The target is the osmotically inducible protein OsmC from Methanosarcina, which may be shown here as a single domain.

Target sequence: MQFVAENSTGYKIPIEPAISMGGSGKIPNPIDYLLAGLGGCTGIKMIMDISGKGFKVDSFTMRVDGTKSKAPSGIFEKLHLVITLSGDVDDRTVAEVIEETIMHTCPVATMFRKTMEITWEHHIIE

Starting binder, a nanobody, numbered sequentially along the chain as shown: DVQLQESGGGLVQAGGSLRLSCAASGSISDFYSMGWWRQAPGKEREFVARITSDGKIRLADSVKGRFTISIDSAENTLALQMNRLKPEDTAVYYCFALSRKDYWGQGTQVTVSS

Predicted structure:
């Protein structure tokens, strides 16, 4: 079973069930897109804010690790964001931008925090 | 609660030089970094130069080799030395200081005539 969402500009977004529910594993499931929305919203804002402070981000990746409730609903209890970046950046500035983004300025993160805990760590490489 | 005051703007002919200064109400050593941004009429504000508290300098590609950023700790000021000015450098120049908050000056006009 495959769904195709379409946005207002006609871009098509394929969606399958999770593998455990009969999906192929080759098309993202609904939860994959939900977490990608969180990562995208926070990541874009972080990069823009770091750049706006006179620094330069050369690479940026994020892994989102989820911990589910044992309750029958099985919703996420906690998400942990592992943020890895490189460039002409300052560790204090990066740490403060990440906190500001997750705790205050990203609307997607704010929505998620109403139902779950978000924690994070960051790593500056090369 | 931090105040930044720019000075040194004005009118200059192409090829000329100007030195901008920014005085801070608090100790400059308390900031993570300081820098300069500029905004030309009808354009977005753009990065010019930044210096961190440990002395790391970044310059926009468009000003490398022409502009120099420095901190005078004794005078508690940030400076931007602008050489070989071009009409494209015409803008309002803003002093920027970073700590837990972003602080901006009021801006000083630099006009480069041909």

Every structure and every outcome described here is a structure prediction model's view of the interface, computed rather than measured at the bench.

The first variant carries R to I at position 58, in the binder's CDR2. On this target it is a probable impairment, and a large one. In the parent, the R58 side chain hydrogen-bonds to the backbone of the target's G54 and F55 and lies against the target's K56. With I58 the model no longer settles on a placement for the binder, so there are no new contacts to read. A likely reason is that isoleucine, being nonpolar, cannot make the hydrogen bonds that arginine makes. The starting design remains the parent.

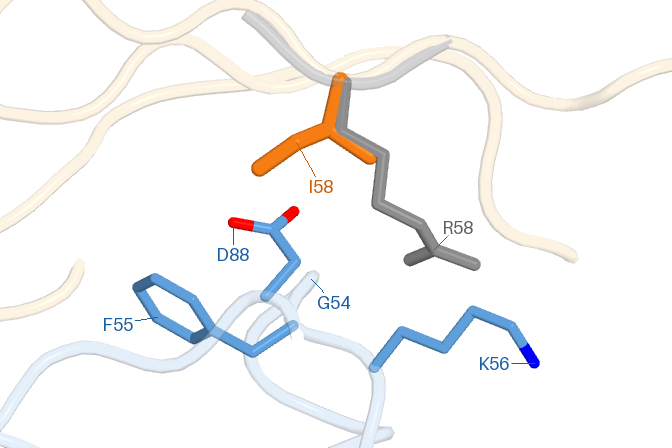
R58I laid onto the earlier design's pose, with the old side chain in gray, the new one in orange and the target's G54, F55, K56 and D88 in blue. In every panel, a dashed line is a polar contact in that particular model; a bond that most other predictions lack is treated as absent in the text.

The next variant combines two CDR2 mutations, R to S at position 50 and T to V at position 52. Relative to the parent, the pair is predicted to make a much poorer binder of the target. Before the change, the binder's R50 forms a salt bridge with the target's D88, hydrogen-bonds to the backbone of G54 and packs against F55, which T52 also touches. Afterwards the predicted placement is too uncertain to say what S50 or V52 contacts. Serine is short and uncharged, so losing the charge pairing with D88 may well contribute, but the two mutations came together and their effects can't be separated here. Neither is kept.

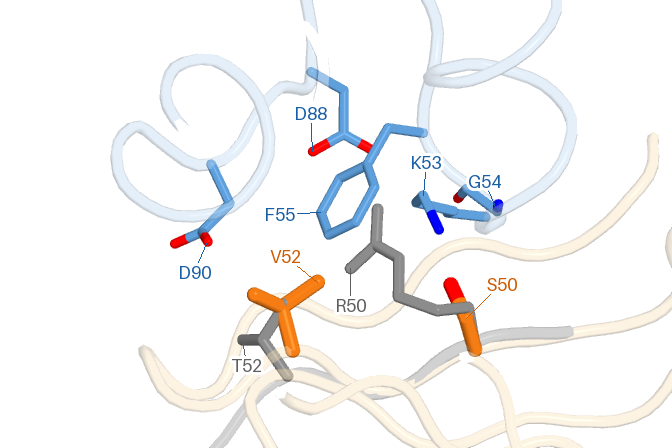
R50S and T52V laid onto the earlier design's pose, with the target's K53, G54, F55, D88 and D90.

Now T to I at position 52 on its own, again in CDR2. The interface with the target is plausibly far less stable after this mutation, according to the prediction. In the parent, T52 rests against the target's F55 and has no other listed contact. With I52 the model gives no dependable pose. The contacts don't explain this: a greasy side chain beside a phenylalanine looks reasonable on paper. Isoleucine is bulkier than threonine and lacks its hydroxyl, and either difference could matter. T52 stays in the parent.

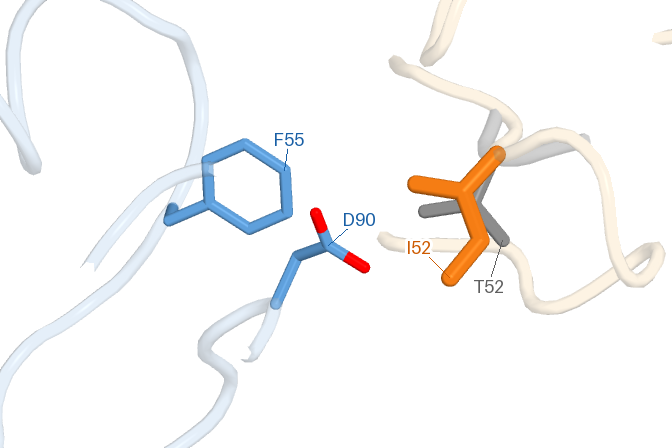
T52I, with the target's F55 and D90.

In CDR3, the next mutation is S to R at position 99. Compared with the parent, it is predicted to preserve affinity for the target, leaving the two designs about level. S99 sits at the margin of the interface, with only a glancing approach to the target's E96. The new R99 finds no lasting partner on the target either. An arginine near a glutamate might be expected to form a salt bridge, but none is predicted, and a side chain with no steady contact before or after plausibly has little to change. The mutation is not carried forward, so the parent is still the starting design.

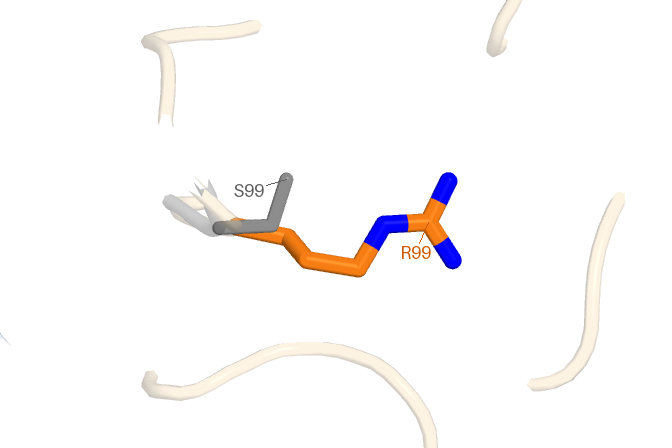
S99R, with no target residue close enough to be drawn.

Attention moves to CDR1, with Y to W at position 32. This variant is thought to leave the binder better able to bind the target, a plain predicted gain. The parent's Y32 packs against R92 and E96 on a helix of the target and hydrogen-bonds to E96. W32 gives up that hydrogen bond but covers R92, T93 and E96. Elsewhere, R58 loses its hydrogen bond to the backbone of F55. The larger aromatic surface of tryptophan probably more than pays for the lost polar contacts. W32 is carried forward, and the design containing it becomes the parent.

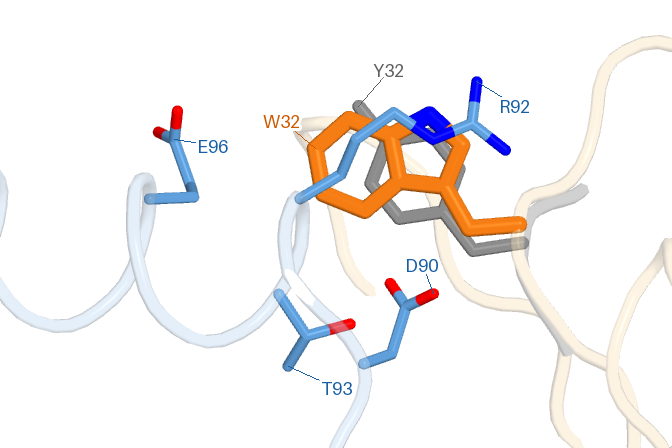
Y32W, with the target's D90, R92, T93 and E96.

The same position is then changed from W to D. On the target this is a probable impairment, and a large one. The W32 side chain had been lying across R92, T93 and E96. D32 instead forms a salt bridge with the target's R92, while its negative charge sits close to that of E96. Other contacts shift too: the binder's R58 regains its hydrogen bond to the backbone of F55, but L98 no longer packs on T93 and R100 loses its salt bridge with E96. One new salt bridge apparently can't replace a broad aromatic surface, especially with a like charge nearby. The parent keeps W32.

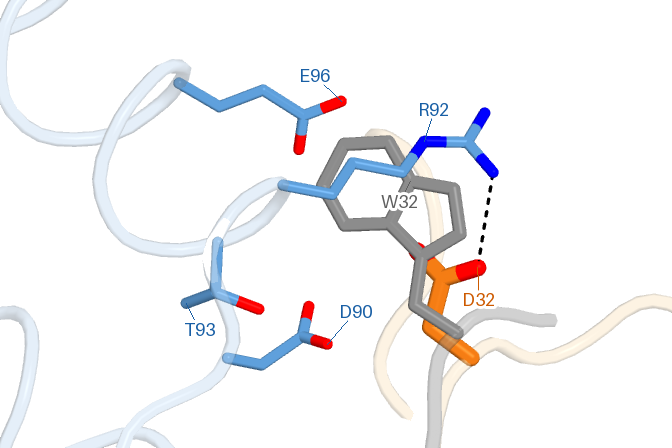
W32D, with the target's D90, R92, T93 and E96.

Back in CDR2, the mutation is R to P at position 50. Relative to the parent, the model makes this a much poorer binder of the target. R50 is still engaged as it was in the starting design, paired with the target's D88, hydrogen-bonded to the backbone of G54 and packed against G54 and F55. With P50 the model can't place the binder reliably. Proline has no charge to offer D88 and no side-chain group for the hydrogen bond, which is probably enough to undo this part of the interface. The parent is unchanged.

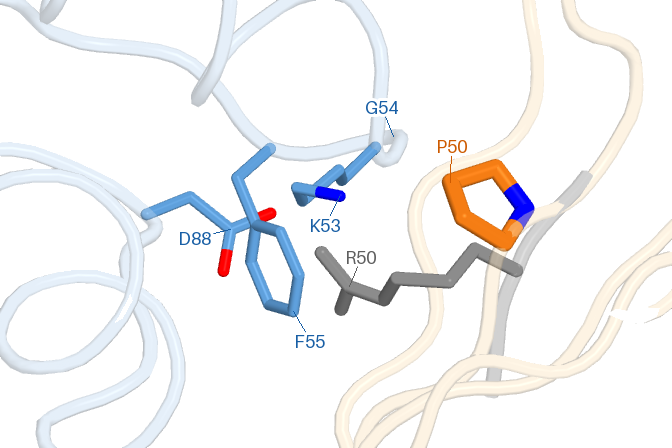
R50P laid onto the earlier design's pose, with the target's K53, G54, F55 and D88.

Two mutations arrive together next: T to D at position 52 in CDR2 and R to G at position 100 in CDR3. The predicted interface with the target is plausibly far less stable with both in place. In the parent, T52 packs against the target's F55, while R100 forms a salt bridge with E96. Neither D52 nor G100 has a trustworthy predicted contact. Glycine has no side chain with which to pair with E96, and aspartate puts a charge beside a nonpolar ring, so both changes are plausible contributors. Nothing here says how much each one costs. Both are dropped.

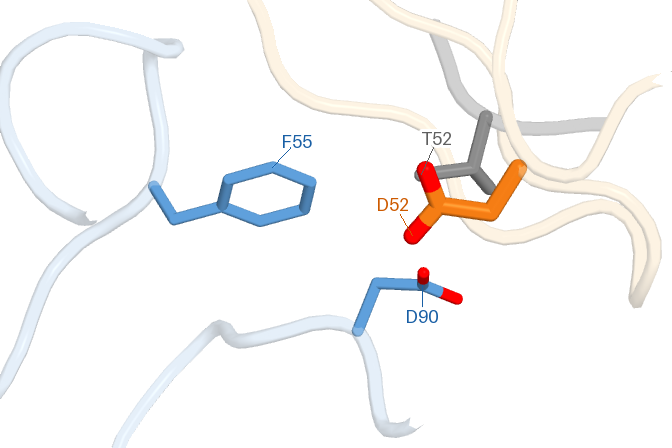
T52D, from the variant that also carries R100G, with the target's F55 and D90.

Another pair follows, S to D at position 53 in CDR2 and D to E at position 102 in CDR3. Compared with the parent, the combination is predicted to enhance affinity for the target, by a plain margin. The binder's S53 had only a marginal approach to the target's R92, whereas D53 forms a salt bridge with it. At position 102, the salt bridge with the target's K53 is present both before and after, since glutamate carries the same charge as aspartate. The new charge pairing at R92 is the visible difference, but the pair alone doesn't prove that it accounts for the gain. D53 and E102 both join W32 in the new parent.

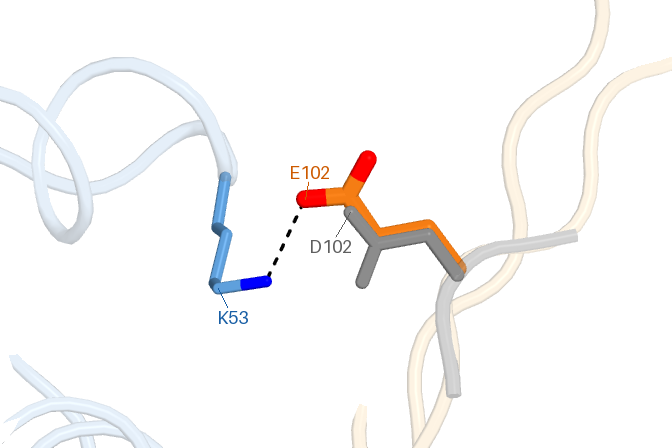
D102E, from the variant that also carries S53D, with the target's K53.

Position 32 in CDR1 is revisited with W to H. This variant is thought to leave the binder less able to bind the target, a plain predicted loss. W32 packs on R92, T93 and E96. H32 keeps its contact with R92 and adds a hydrogen bond to it, but no longer reaches T93 or E96, and the neighboring L98 also loses its contact with T93. Histidine is aromatic but smaller and more polar than tryptophan, so it probably covers less of this helix. W32 stays.

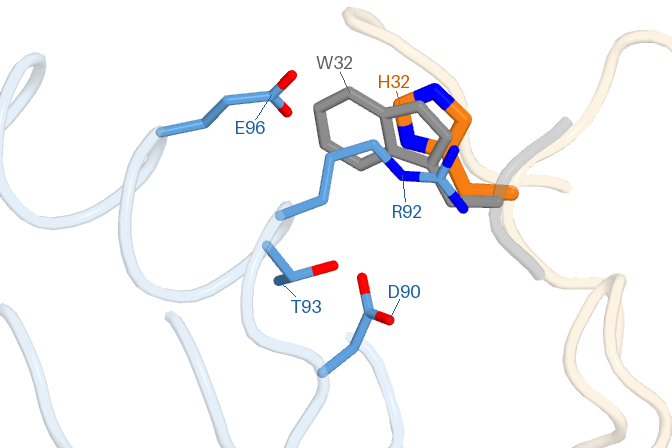
W32H, with the target's D90, R92, T93 and E96.

The mutation D to T at position 53 in CDR2 tests one half of the recent pair, with E102 left in place. On the target it is a probable impairment, of plain size. The parent's D53 holds a salt bridge with the target's R92, while T53 makes only slight contact with that arginine. Threonine is uncharged, so the simplest inference is that the lost charge pairing matters. The result supports a useful role for D53 in this parent, though it says nothing direct about E102. D53 is retained.

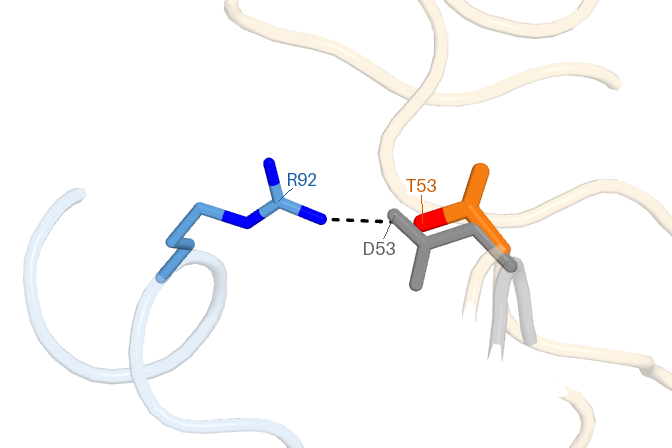
D53T, with the target's R92.

Position 50 in CDR2 now goes from R to H. Relative to the parent, this is predicted to be a much poorer binder of the target. R50 still forms its salt bridge with D88, its hydrogen bond to the backbone of G54 and its packing against F55. For H50 there is no pose firm enough to interpret. Histidine can be polar and sometimes charged, but it is shorter than arginine and mostly neutral at ordinary pH, so it is probably a weak substitute opposite D88. The parent keeps R50.

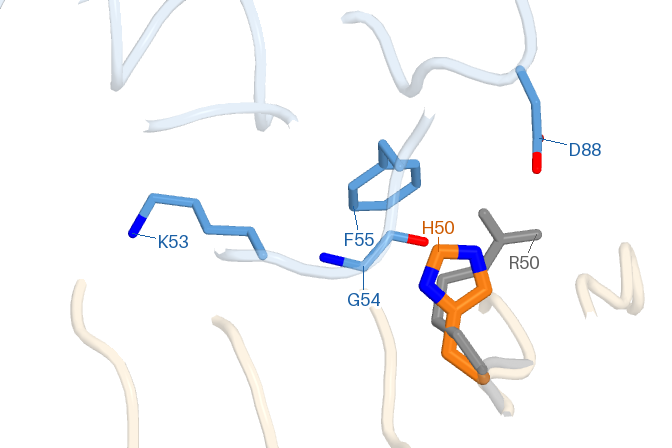
R50H laid onto the earlier design's pose, with the target's K53, G54, F55 and D88.

In CDR1, S to R at position 33 is next. The interface with the target is plausibly far less stable after it, in the model's view. S33 is a small residue just within reach of the target's F55. With R33 the binder's placement becomes uncertain, and no replacement contact can be named. Arginine is much larger than serine and brings a positive charge, so crowding beside F55 is a reasonable suspicion, though the contacts themselves don't show it. S33 remains.

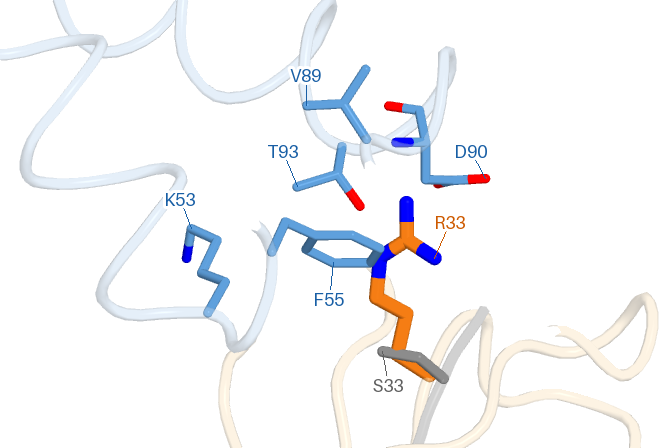
S33R laid onto the earlier design's pose, with the target's K53, F55, V89, D90 and T93.

The next variant has R to L at position 50 in CDR2. Compared with the parent, it is predicted to reduce affinity for the target by a large margin. The parent's R50 combines three interactions: a salt bridge with D88, a hydrogen bond to the backbone of G54 and packing on F55. L50 yields no pose that can be relied on. Leucine could in principle still sit against a phenylalanine, but it can't supply the charge or the hydrogen bond, which suggests that nonpolar contact alone is not enough here. The parent stands.

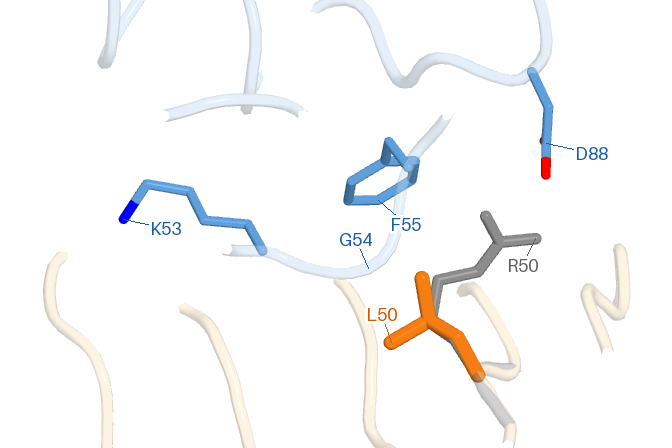
R50L laid onto the earlier design's pose, with the target's K53, G54, F55 and D88.

At the same position, R to N is tried as well. This variant is thought to leave the binder far less able to bind the target. The interactions at stake are the same ones R50 makes with D88, G54 and F55. Again the model offers no settled arrangement for the new residue. Asparagine can form hydrogen bonds, but it is short and neutral, so the missing positive charge opposite D88 is the likeliest shortfall. R50 is kept.

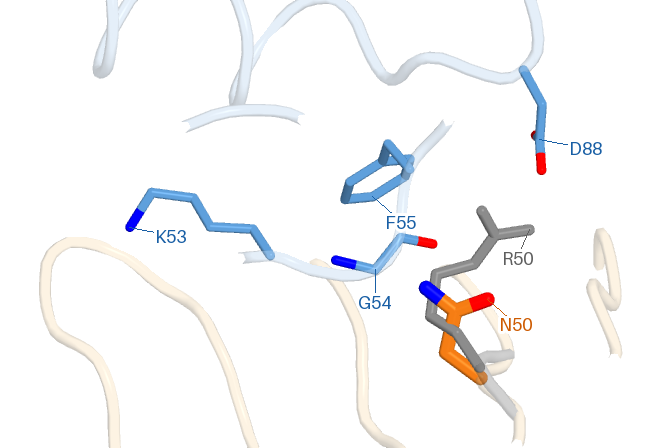
R50N laid onto the earlier design's pose, with the target's K53, G54, F55 and D88.

In CDR3, position 98 changes from L to Y. On the target this is a probable improvement, of plain size. L98 packs on the target's K53 and T93, and Y98 packs on the same two residues. The one listed gain is elsewhere, where the binder's S33 now packs on F55. The contact list therefore explains only part of the result; tyrosine's larger aromatic side chain may simply fill this site better than leucine. Y98 is carried forward, giving a parent with W32, D53, Y98 and E102.

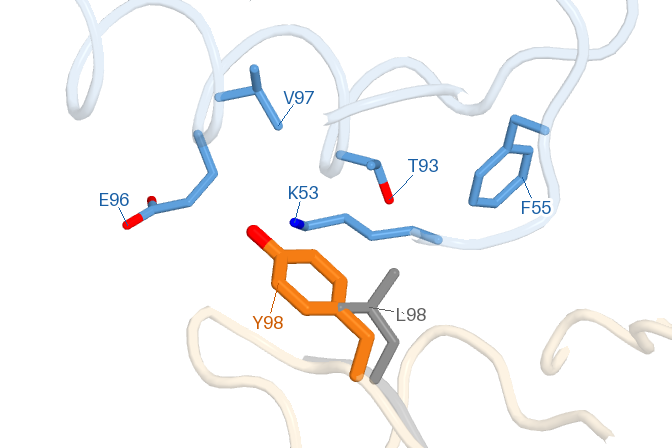
L98Y, with the target's K53, F55, T93, E96 and V97.

Position 98 is then taken from Y to H. Relative to the parent, the prediction is a poorer binder of the target, by a plain margin. Y98 packs on K53 and T93. H98 keeps both contacts, adds packing on F55 and gains a hydrogen bond to T93, so on contacts alone it looks at least as good. The list doesn't account for the loss. One possibility is that histidine, smaller and more polar than tyrosine, buries less nonpolar surface. The parent keeps Y98.

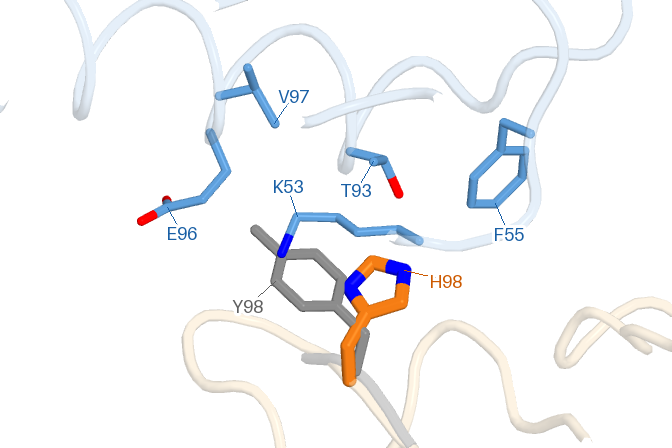
Y98H, with the target's K53, F55, T93, E96 and V97.

The same residue is also changed from Y to P. The predicted interface with the target is plausibly far less stable as a result. Where Y98 packs on both K53 and T93, P98 touches only K53. The backbone of the adjacent S99 does gain a hydrogen bond to K53, but this evidently doesn't compensate in the model. Proline is small and has no aromatic ring, so a loss of covered surface is a sensible inference. The mutation is not adopted.

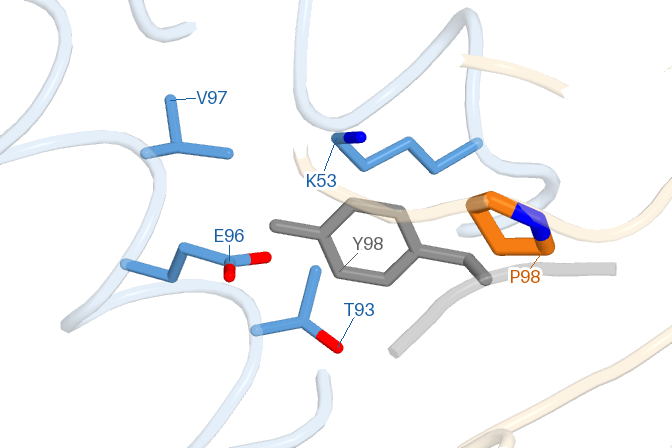
Y98P, with the target's K53, T93, E96 and V97.

The best design of the run is therefore the parent carrying Y32W, S53D, L98Y and D102E. It is predicted to bind the target far better than the starting design, with a confidently modeled interface.

Final binder sequence: DVQLQESGGGLVQAGGSLRLSCAASGSISDFWSMGWWRQAPGKEREFVARITDDGKIRLADSVKGRFTISIDSAENTLALQMNRLKPEDTAVYYCFAYSRKEYWGQGTQVTVSS

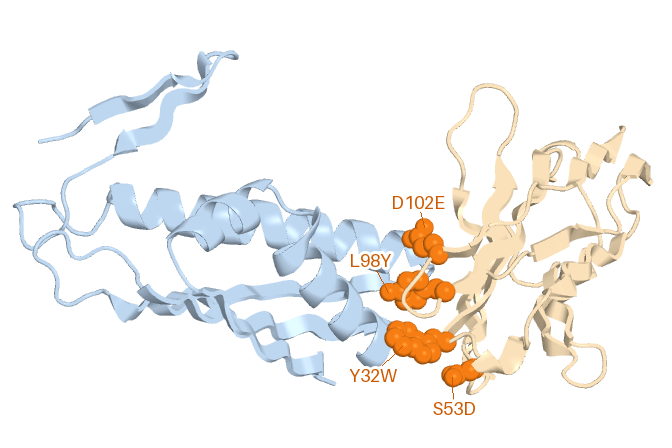
The whole final complex, with the target in pale blue, the binder in pale orange and the side chains that differ from the start as orange spheres.

Taken together, the predictions favor a binder that meets this target with well-placed charge and broad aromatic surface. The firmest requirement is arginine at position 50, facing D88, G54 and F55: serine, proline, histidine, leucine and asparagine all fare much worse there, although serine was tried only alongside a second mutation. Arginine at 58 also looks important for the backbone of G54 and F55, on the evidence of a single replacement. Threonine at 52, against F55, is best left alone. Isoleucine fails there by itself, while valine and aspartate were tried only in combinations, and the contacts don't say why threonine is preferred.

Against the helix bearing R92, T93 and E96, the predictions favor a large aromatic at position 32, with tryptophan ahead of tyrosine, and histidine and aspartate both behind tryptophan. An acid at 53 suits R92, and replacing it with threonine costs predicted affinity. At 98, tyrosine is preferred to leucine, histidine and proline. An acid at 102 can pair with the target's K53, but whether glutamate improves on aspartate was never isolated. Arginine at 100 pairs with E96, though its own value is likewise untested.

What to avoid is a short or neutral residue opposite D88, a negative charge at 32 close to E96, and a bulky, charged side chain at 33 beside F55. An extra arginine at 99 is predicted to make little difference. A new hydrogen bond or salt bridge is also no guarantee of a gain: at positions 32 and 98, variants that acquire one are still predicted to lose ground when they give up a large aromatic side chain.